The target is the translation elongation factor EFTu/EF1A C-terminal domain-containing protein from Bacteroidota.

Target sequence: MNSDFLIVKAKFTLYPTDEGGRKTPIVSGYRPDHVFEYKENSDDLIMAYVGDVNFEGQESLSPGESVMATIRFLRHGDIERFMQIGRVWWIHEARNRIGEAEIITI

Starting binder sequence: MTKEEKIIRELGKKLFKVAKKEDGLPGAYADEVLDEYEEETGVKLSTKTKMKIIAVASEIKKEDENQ

In silico complex, binder last:
């Protein structure tokens, strides 16, 4: 089956504002840069992936909070290589790492 | 190449250039670039098309950094 999307359920976490996170909440449908790998000893990421984040049971998420989310990744690059239960990755706005996520269900 | 594929490629290149100028990532600048395009042309881009544009920008960024 050829689907353009790869869909996972993940625990999605925003860092607190005073720990480098966002200053304001996000709303469901949020579409950040998703980063799974960085170059060794660097803040330079290898690839940024795109996927929208749809929260379960709530419309918004504030800094410092976590939510279960359904994430729809566009299939491209090496995205499929990272799709294992328990995989953790990082959430970026520009160069700012503002959160993290963990795959719960595939 | 289809008209849609050409638009995706051109907007992906534009998004890459904006993100590079800001020393940032394509996702952070996508709304700015794509909203401007929709307003100027009257063309509405689907969510999937917008994601493809961001993906193109990300691939160009990866290639540019390997230079």
């Amino acid at each position: 089956m050829n689907s353009d999307f790869l869909i996972v359920k993940a625990k999605f976490t925003l860092y607190p504002t005073d720990e480098g996170g966002r200053k304001t909440p996000i709303v469901s449908g949020y579409r950040p840069d998703h980063v799974f790998e960085y170059k060794e000893n660097s803040d330079d990421l290898i690839m940024a992936y795109v996927g929208d984040v749809n929260f379960e049971g709530q419309e918004s998420l504030s800094p410092g909070e976590s939510v279960m989310a359904t994430i729809r990744f566009l299939r491209h690059g090496d995205i499929e290589r990272f799709m294992q239960i328990g995989r953790v990755w990082w959430i970026h706005e520009a160069r700012n790492r503002i959160g993290e996520a963990e795959i719960i269900t595939i | 190449m289809t008209k849609e594929e050409k638009i995706i490629r051109e907007l992906g290149k534009k998004l890459f250039k904006v993100a590079k100028k800001e020393d940032g990532l394509p996702g952070a600048y996508a709304d700015e670039v794509l909203d401007e395009y929709e307003e100027e042309t009257g063309v509405k881009l689907s969510t999937k098309t917008k994601m493809k544009i961001i993906a193109v920008a990300s691939e160009i960024k990866k290639e540019d950094e390997n230079q």

All structures and changes in binding described here are computational predictions, and none has been checked by experiment.

## Mutant 1

Binder loop residue L25 rests against target D33, L45, H92 and A94. What does L25->P do to the starting design?

Result: Computed binding goes down sharply, and the binder cannot be placed reliably on the target. Proline restricts the backbone and may force an unsuitable shape on this loop. The starting sequence remains the working design.

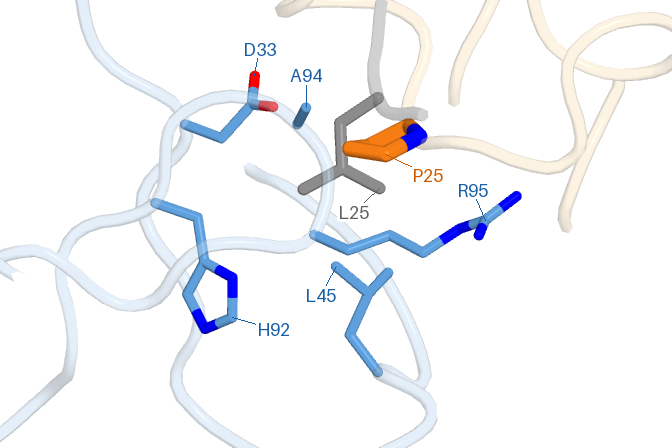
L25->P near target D33, L45, H92 and A94, with the old side chain gray, the new one orange and target residues blue. These views use one predicted model apiece and draw its polar contacts as dashes; some don't hold up in repeat predictions, and the text doesn't count them.

## Mutant 2

In the binder loop, D23 makes a salt bridge and a backbone hydrogen bond to target R95, and L25 lies against target D33, L45, H92 and A94. T47, on binder helix 3, grazes target D52 and R72. How does D23->N/L25->G/T47->V fare?

Result: The combination is computed to be strongly unfavorable and is dropped. No dependable binding arrangement emerges. Removing the charge that pairs with target R95 may contribute, but the three effects cannot be separated.

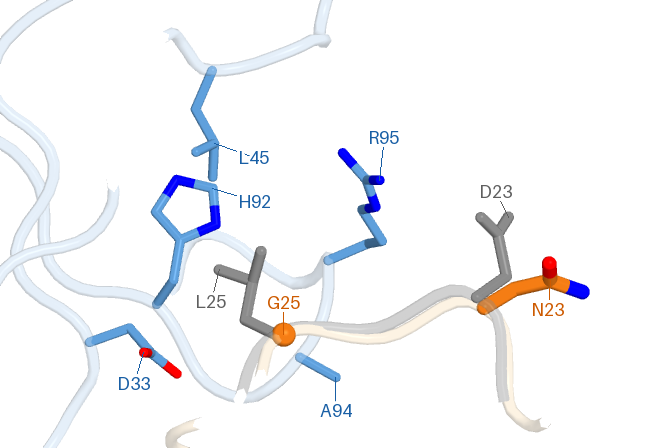
L25->G and D23->N, overlaid on the earlier design's pose, near target D33, L45, A94 and R95.

## Mutant 3

Binder G24 brushes target A94 and R95, beside the patch covered by binder L25. On binder helix 3, E65 forms a salt bridge with target K39. What follows from G24->K/L25->F/E65->Q?

Result: The predicted effect is strongly negative, and the binder's position becomes uncertain. Larger side chains may crowd the loop, and glutamine cannot form the salt bridge, but neither explanation is tested alone. The working design is unchanged.

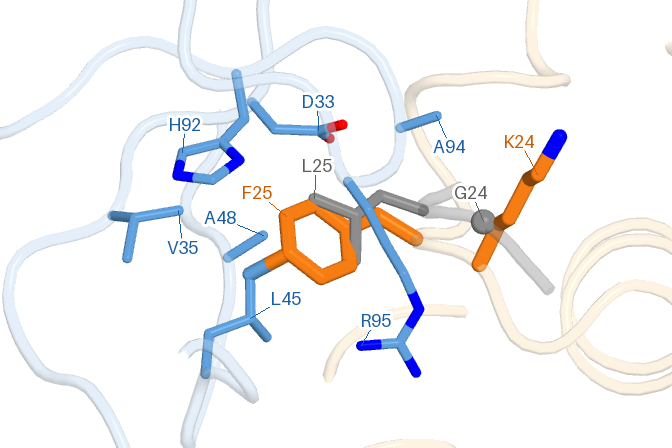
L25->F and G24->K near target D33, L45, H92, A94 and R95.

## Mutant 4

Binder L25 contacts target D33, L45, H92 and A94. G27, on binder helix 2, hydrogen-bonds through its backbone to target D33, and binder E65 pairs with target K39. Which way does L25->G/G27->A/E65->D move computed binding?

Result: It goes up greatly, and this mutant becomes the working design. G25 only skims the target, while A27 keeps the backbone bond and adds packing against target P32 and D33. D65 preserves the salt bridge. Binder A28 loses its backbone bond to target D33 but meets target E93, and binder Y29 reaches target A94. A flexible glycine and an added methyl group may let helix 2 settle better, although no single mutation can be credited.

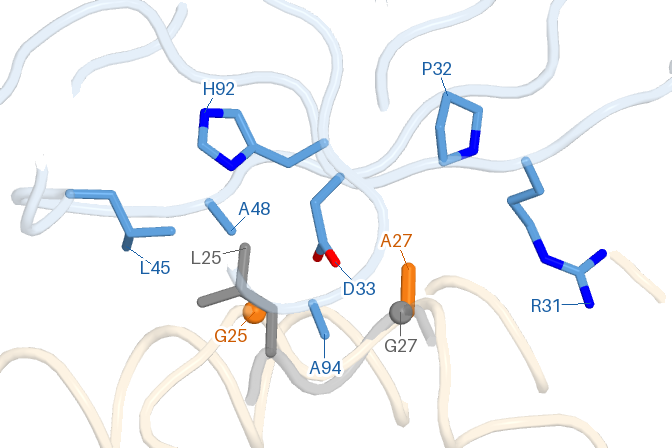
L25->G and G27->A near target P32, D33, L45 and A94.

## Mutant 5

Binder loop residue E22 makes only glancing contact with target R95. What is the effect of E22->Y?

Result: Computed binding goes down steeply, so E22 stays. The tyrosine finds no lasting partner, and binder A28 loses its packing against target E93. Even with little direct contact, glutamate may help by offering a negative charge near the arginine.

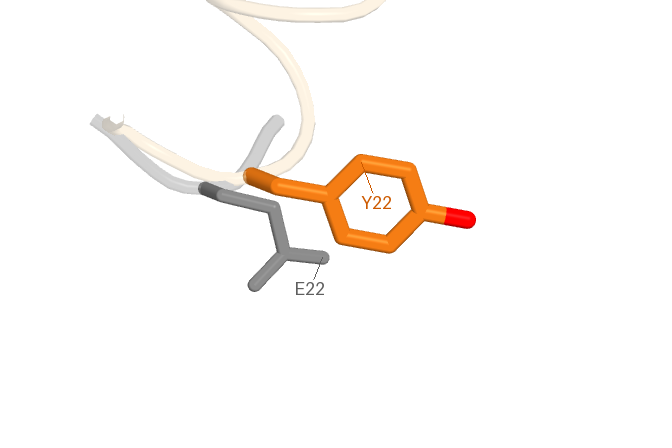
E22->Y, with no target residue close enough to be drawn.

## Mutant 6

Binder D23 lies against target R95 and forms a salt bridge with it, while binder G25 skims target D33, L45, A48 and A94. A55, on binder helix 3, sits against target H76. What happens with D23->H/G25->L/A55->F?

Result: This set is computed to be highly unfavorable and is discarded, with no trustworthy model of the complex. A lost charge, the returning leucine or a bulky ring at position 55 could each play a part.

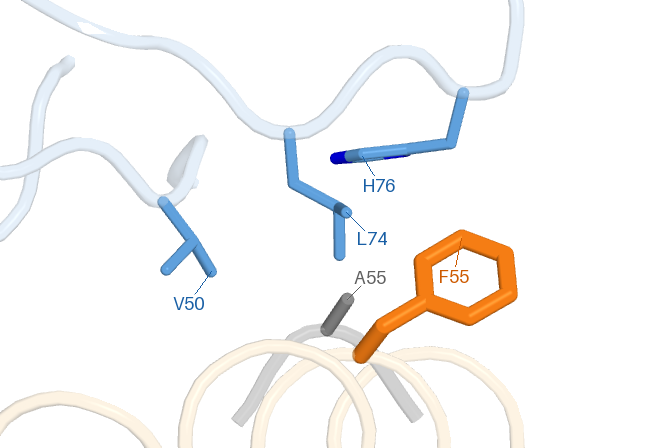
A55->F near target V50, L74 and H76.

## Mutant 7

Binder A55 presents just a methyl group to target H76. How does A55->H perform as a single mutation?

Result: The predicted effect is large and negative, and the binder has no well-defined placement. The site probably lacks room for a ring, which could also apply to the phenylalanine in mutant 6. A55 is retained.

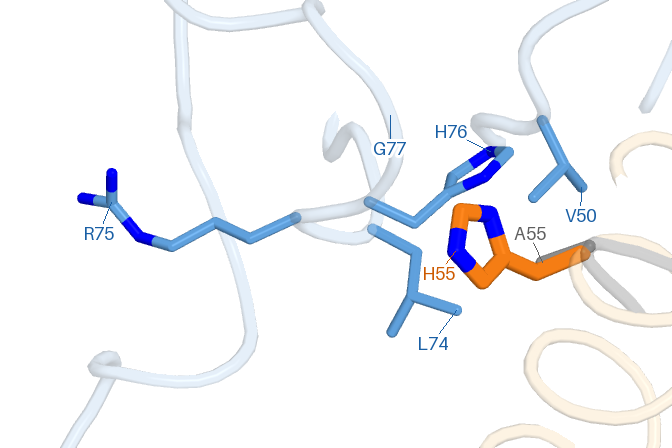
A55->H, overlaid on the earlier design's pose, near target V50, L74 and H76.

## Mutant 8

Farther along binder helix 3, K62 leans on target M47. What does K62->H change?

Result: Computed binding goes up, and H62 joins the working design. Histidine keeps the contact with target M47 and adds a hydrogen bond to the backbone of target I46. Binder M51 gains packing with target R31, while binder E59 shifts its packing from target M47 to H76. The likely advantage is a compact ring that can pack and hydrogen-bond at once.

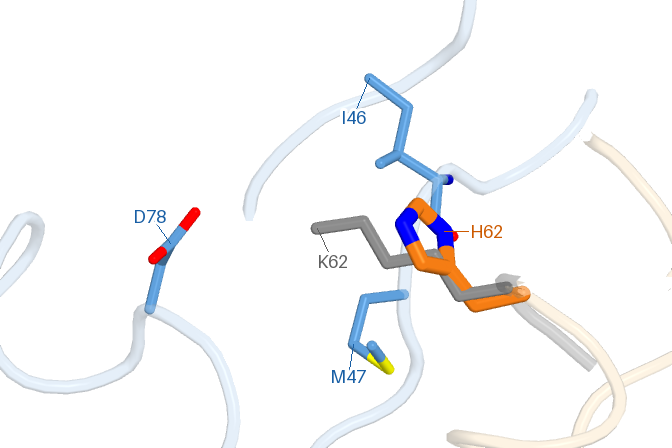
K62->H near target I46, M47 and D78.

## Mutant 9

K48, on binder helix 3, touches target D4 and F5 and forms a salt bridge with that aspartate. What comes of reversing its charge with K48->D?

Result: The reversal is computed to be favorable and is carried forward. D48 still touches target F5 but now pairs with target R72, while binder K52 takes over the salt bridge to target D4. This patch carries both charges, so an acid and a base plausibly match it better than two lysines.

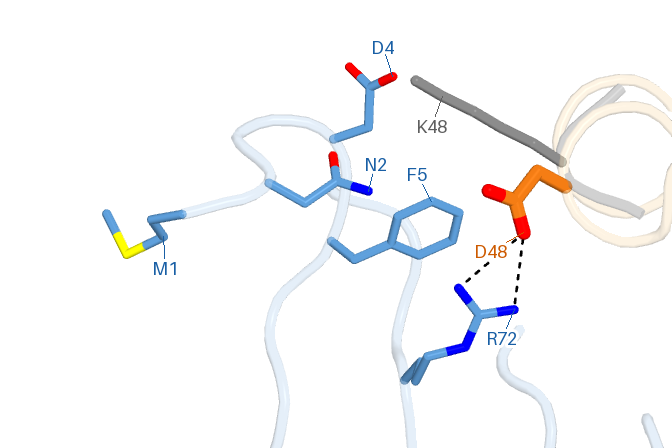
K48->D near target D4, F5 and R72.

## Mutant 10

Binder K52 now pairs with target D4 and also lies against target L74. How does K52->L compare?

Result: Computed binding goes down, and the lysine is kept. Leucine maintains the contact with target L74 but gives up the salt bridge, suggesting that nonpolar packing covers only part of this position's role.

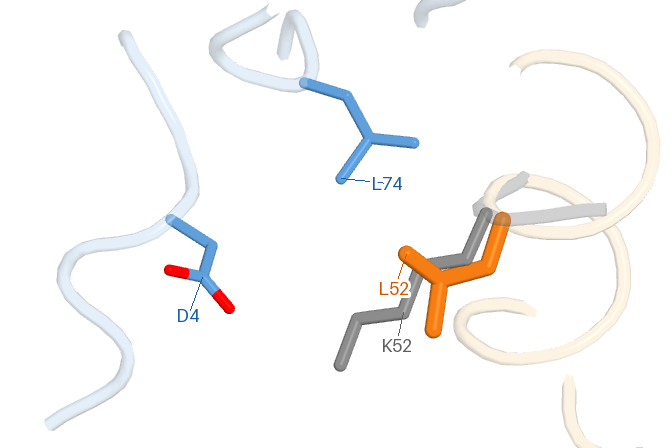
K52->L near target D4 and L74.

## Mutant 11

Binder loop residue P26 has only marginal contact with target D33 and A48. What does P26->H do?

Result: The predicted effect is negative, so P26 remains. H26 makes a backbone hydrogen bond to target D33, and the contacts therefore do not explain the decline. Proline may help hold the loop's shape at this position.

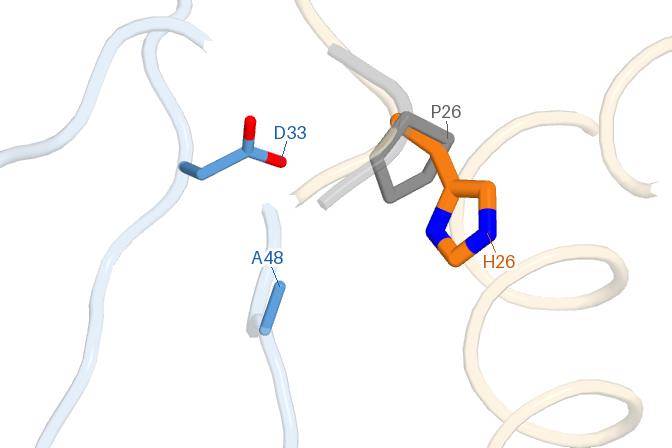
P26->H near target D33 and A48.

## Mutant 12

Binder A55 still rests against target H76. What is the outcome of A55->D?

Result: Computed binding goes down by a wide margin, leaving no reliable picture of the complex. Aspartate may be costly to bury near nonpolar target V50 and L74. Like histidine and phenylalanine, it is also larger than alanine, so limited space fits all three. Alanine stays.

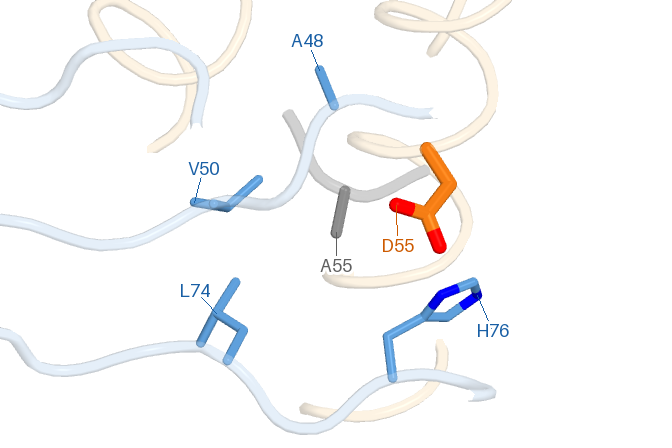
A55->D near target A48, V50, L74 and H76.

## Mutant 13

In the working design, binder D23 and target R95 share a hydrogen bond between their backbones. How does D23->S affect the prediction?

Result: Computed binding is about the same, and the working design keeps D23. Serine only brushes target A94 and R95, which suggests that neither the aspartate's charge nor that bond is essential at this stage.

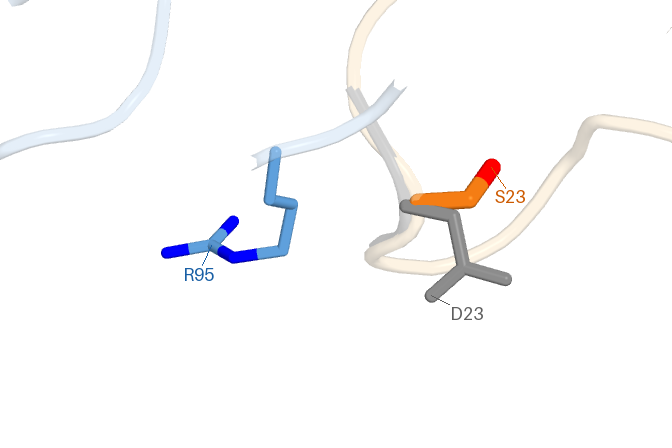
D23->S near target R95.

## Mutant 14

Binder A27 contacts target P32 and D33, with a backbone hydrogen bond to the latter. Binder D48 touches target F5 and pairs with target R72, and binder D65 pairs with target K39. What does A27->G/D48->E/D65->N bring?

Result: The trio is computed to be unfavorable and is set aside. G27 keeps the hydrogen bond without the packing, and N65 has no persistent contact. E48 retains both partners and also packs against target R72. Binder A28 and Y29 lose their packing with target E93 and A94, respectively. Looser seating of helix 2 and the missing bridge to target K39 are plausible causes, though neither is isolated.

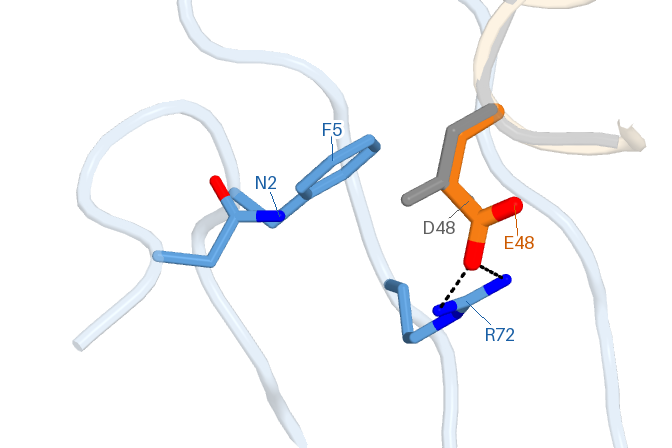
D48->E near target N2, F5 and R72.

## Mutant 15

Binder E22 now makes a backbone hydrogen bond to target R95. Binder G24 lightly touches target L45, A94 and R95, and binder T47 grazes target D52 and R72. How does E22->F/G24->M/T47->V turn out?

Result: The predicted effect is strongly negative, and none of the mutations is kept. F22 only brushes target R95, M24 settles against target A94, and V47 stays peripheral. Binder D23 gains a backbone bond to target R95, but binder A28, Y29 and I54 lose packing with target E93, A94 and R31, respectively. Binder K50 also comes near the like charge of target R31. The interface appears to shift, perhaps partly because an aromatic ring replaces E22, as in mutant 5.

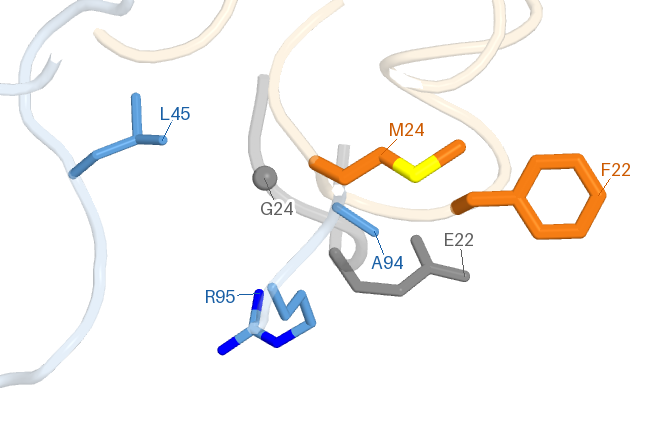
G24->M and E22->F near target L45, A94 and R95.

## Mutant 16

E59, on binder helix 3, lies against target M47 and H76 and hydrogen-bonds to that histidine and to the backbone of target G77. What is expected from E59->V?

Result: Computed binding goes down, so E59 is retained. Valine keeps only the packing with target H76, although binder D23 gains a backbone bond to target R95. The likely cost is that a short nonpolar side chain lacks glutamate's reach and hydrogen bonding.

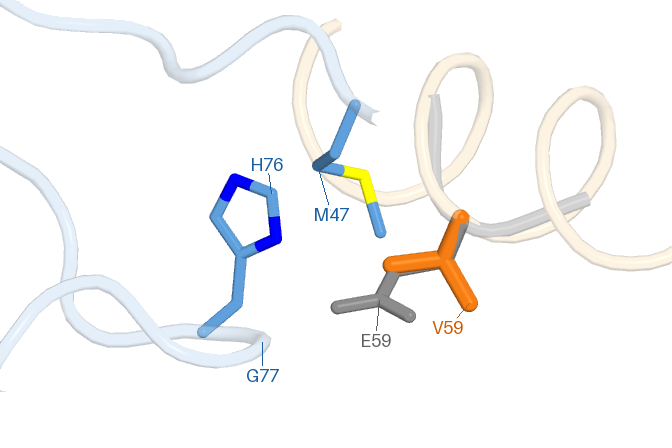
E59->V near target M47, H76 and G77.

## Mutant 17

Binder E22 bonds through its backbone to target R95, and D31 on binder helix 2 forms a salt bridge with target R31. M51, on binder helix 3, nestles among target F5, R31, V50, G51 and D52. What happens with E22->H/D31->F/M51->Q?

Result: The combination is computed to be very unfavorable and is not adopted. The binder's placement is too uncertain to assign contacts. Removing two acids near target arginines and putting a polar amide at a packed position could both matter, but their shares are unknown.

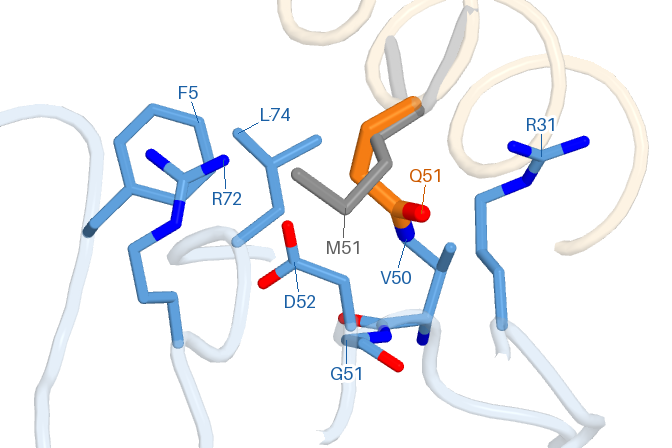
M51->Q, overlaid on the earlier design's pose, near target F5, R31, V50, G51 and D52.

## What the target wants

The best design overall is mutant 9, which carries L25->G/G27->A/K48->D/K62->H/E65->D. Its computed binding is far better than that of the starting design, and its interface is predicted with confidence.

Final binder sequence: MTKEEKIIRELGKKLFKVAKKEDGGPAAYADEVLDEYEEETGVKLSTDTKMKIIAVASEIKHEDDNQ

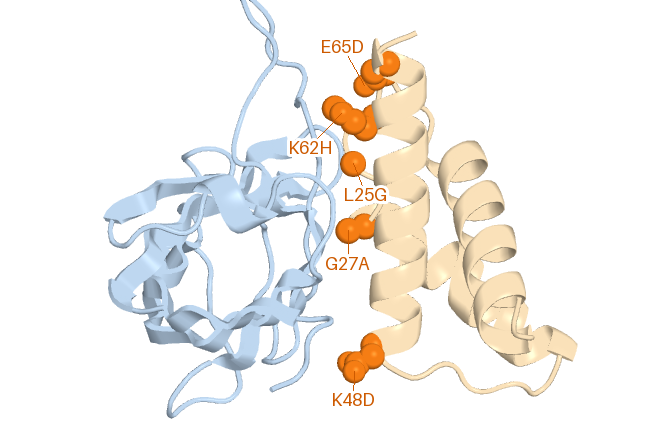
The final complex, with the target pale blue, the binder pale orange and side chains that differ from the start as orange spheres.

Along binder helix 3, the predictions favor an acid at 48 for target R72 and lysine at 52 for target D4 and L74. They favor a small alanine at 55 against target H76, followed by side chains that both pack and hydrogen-bond: glutamate at 59 for target M47, H76 and G77, and histidine at 62 for target I46 and M47. Binder M51 and I54 supply packing around target R31 and V50, binder S58 bonds to the backbone of target A48, and binder D65 pairs with target K39, though none of these four is tested alone.

In the binder's loop and helix 2, the favored combination has glycine at 25 and alanine at 27, with residues 27 to 29 lying against target P32, D33, E93 and A94. Binder D31 offers an acid to target R31, and binder E22 sits by target R95, while position 23 tolerates serine.

The predictions argue against larger or charged residues at binder position 55, aromatic rings at 22, proline at 25, histidine in place of P26, and nonpolar replacements that remove the polar contacts at 52 or 59.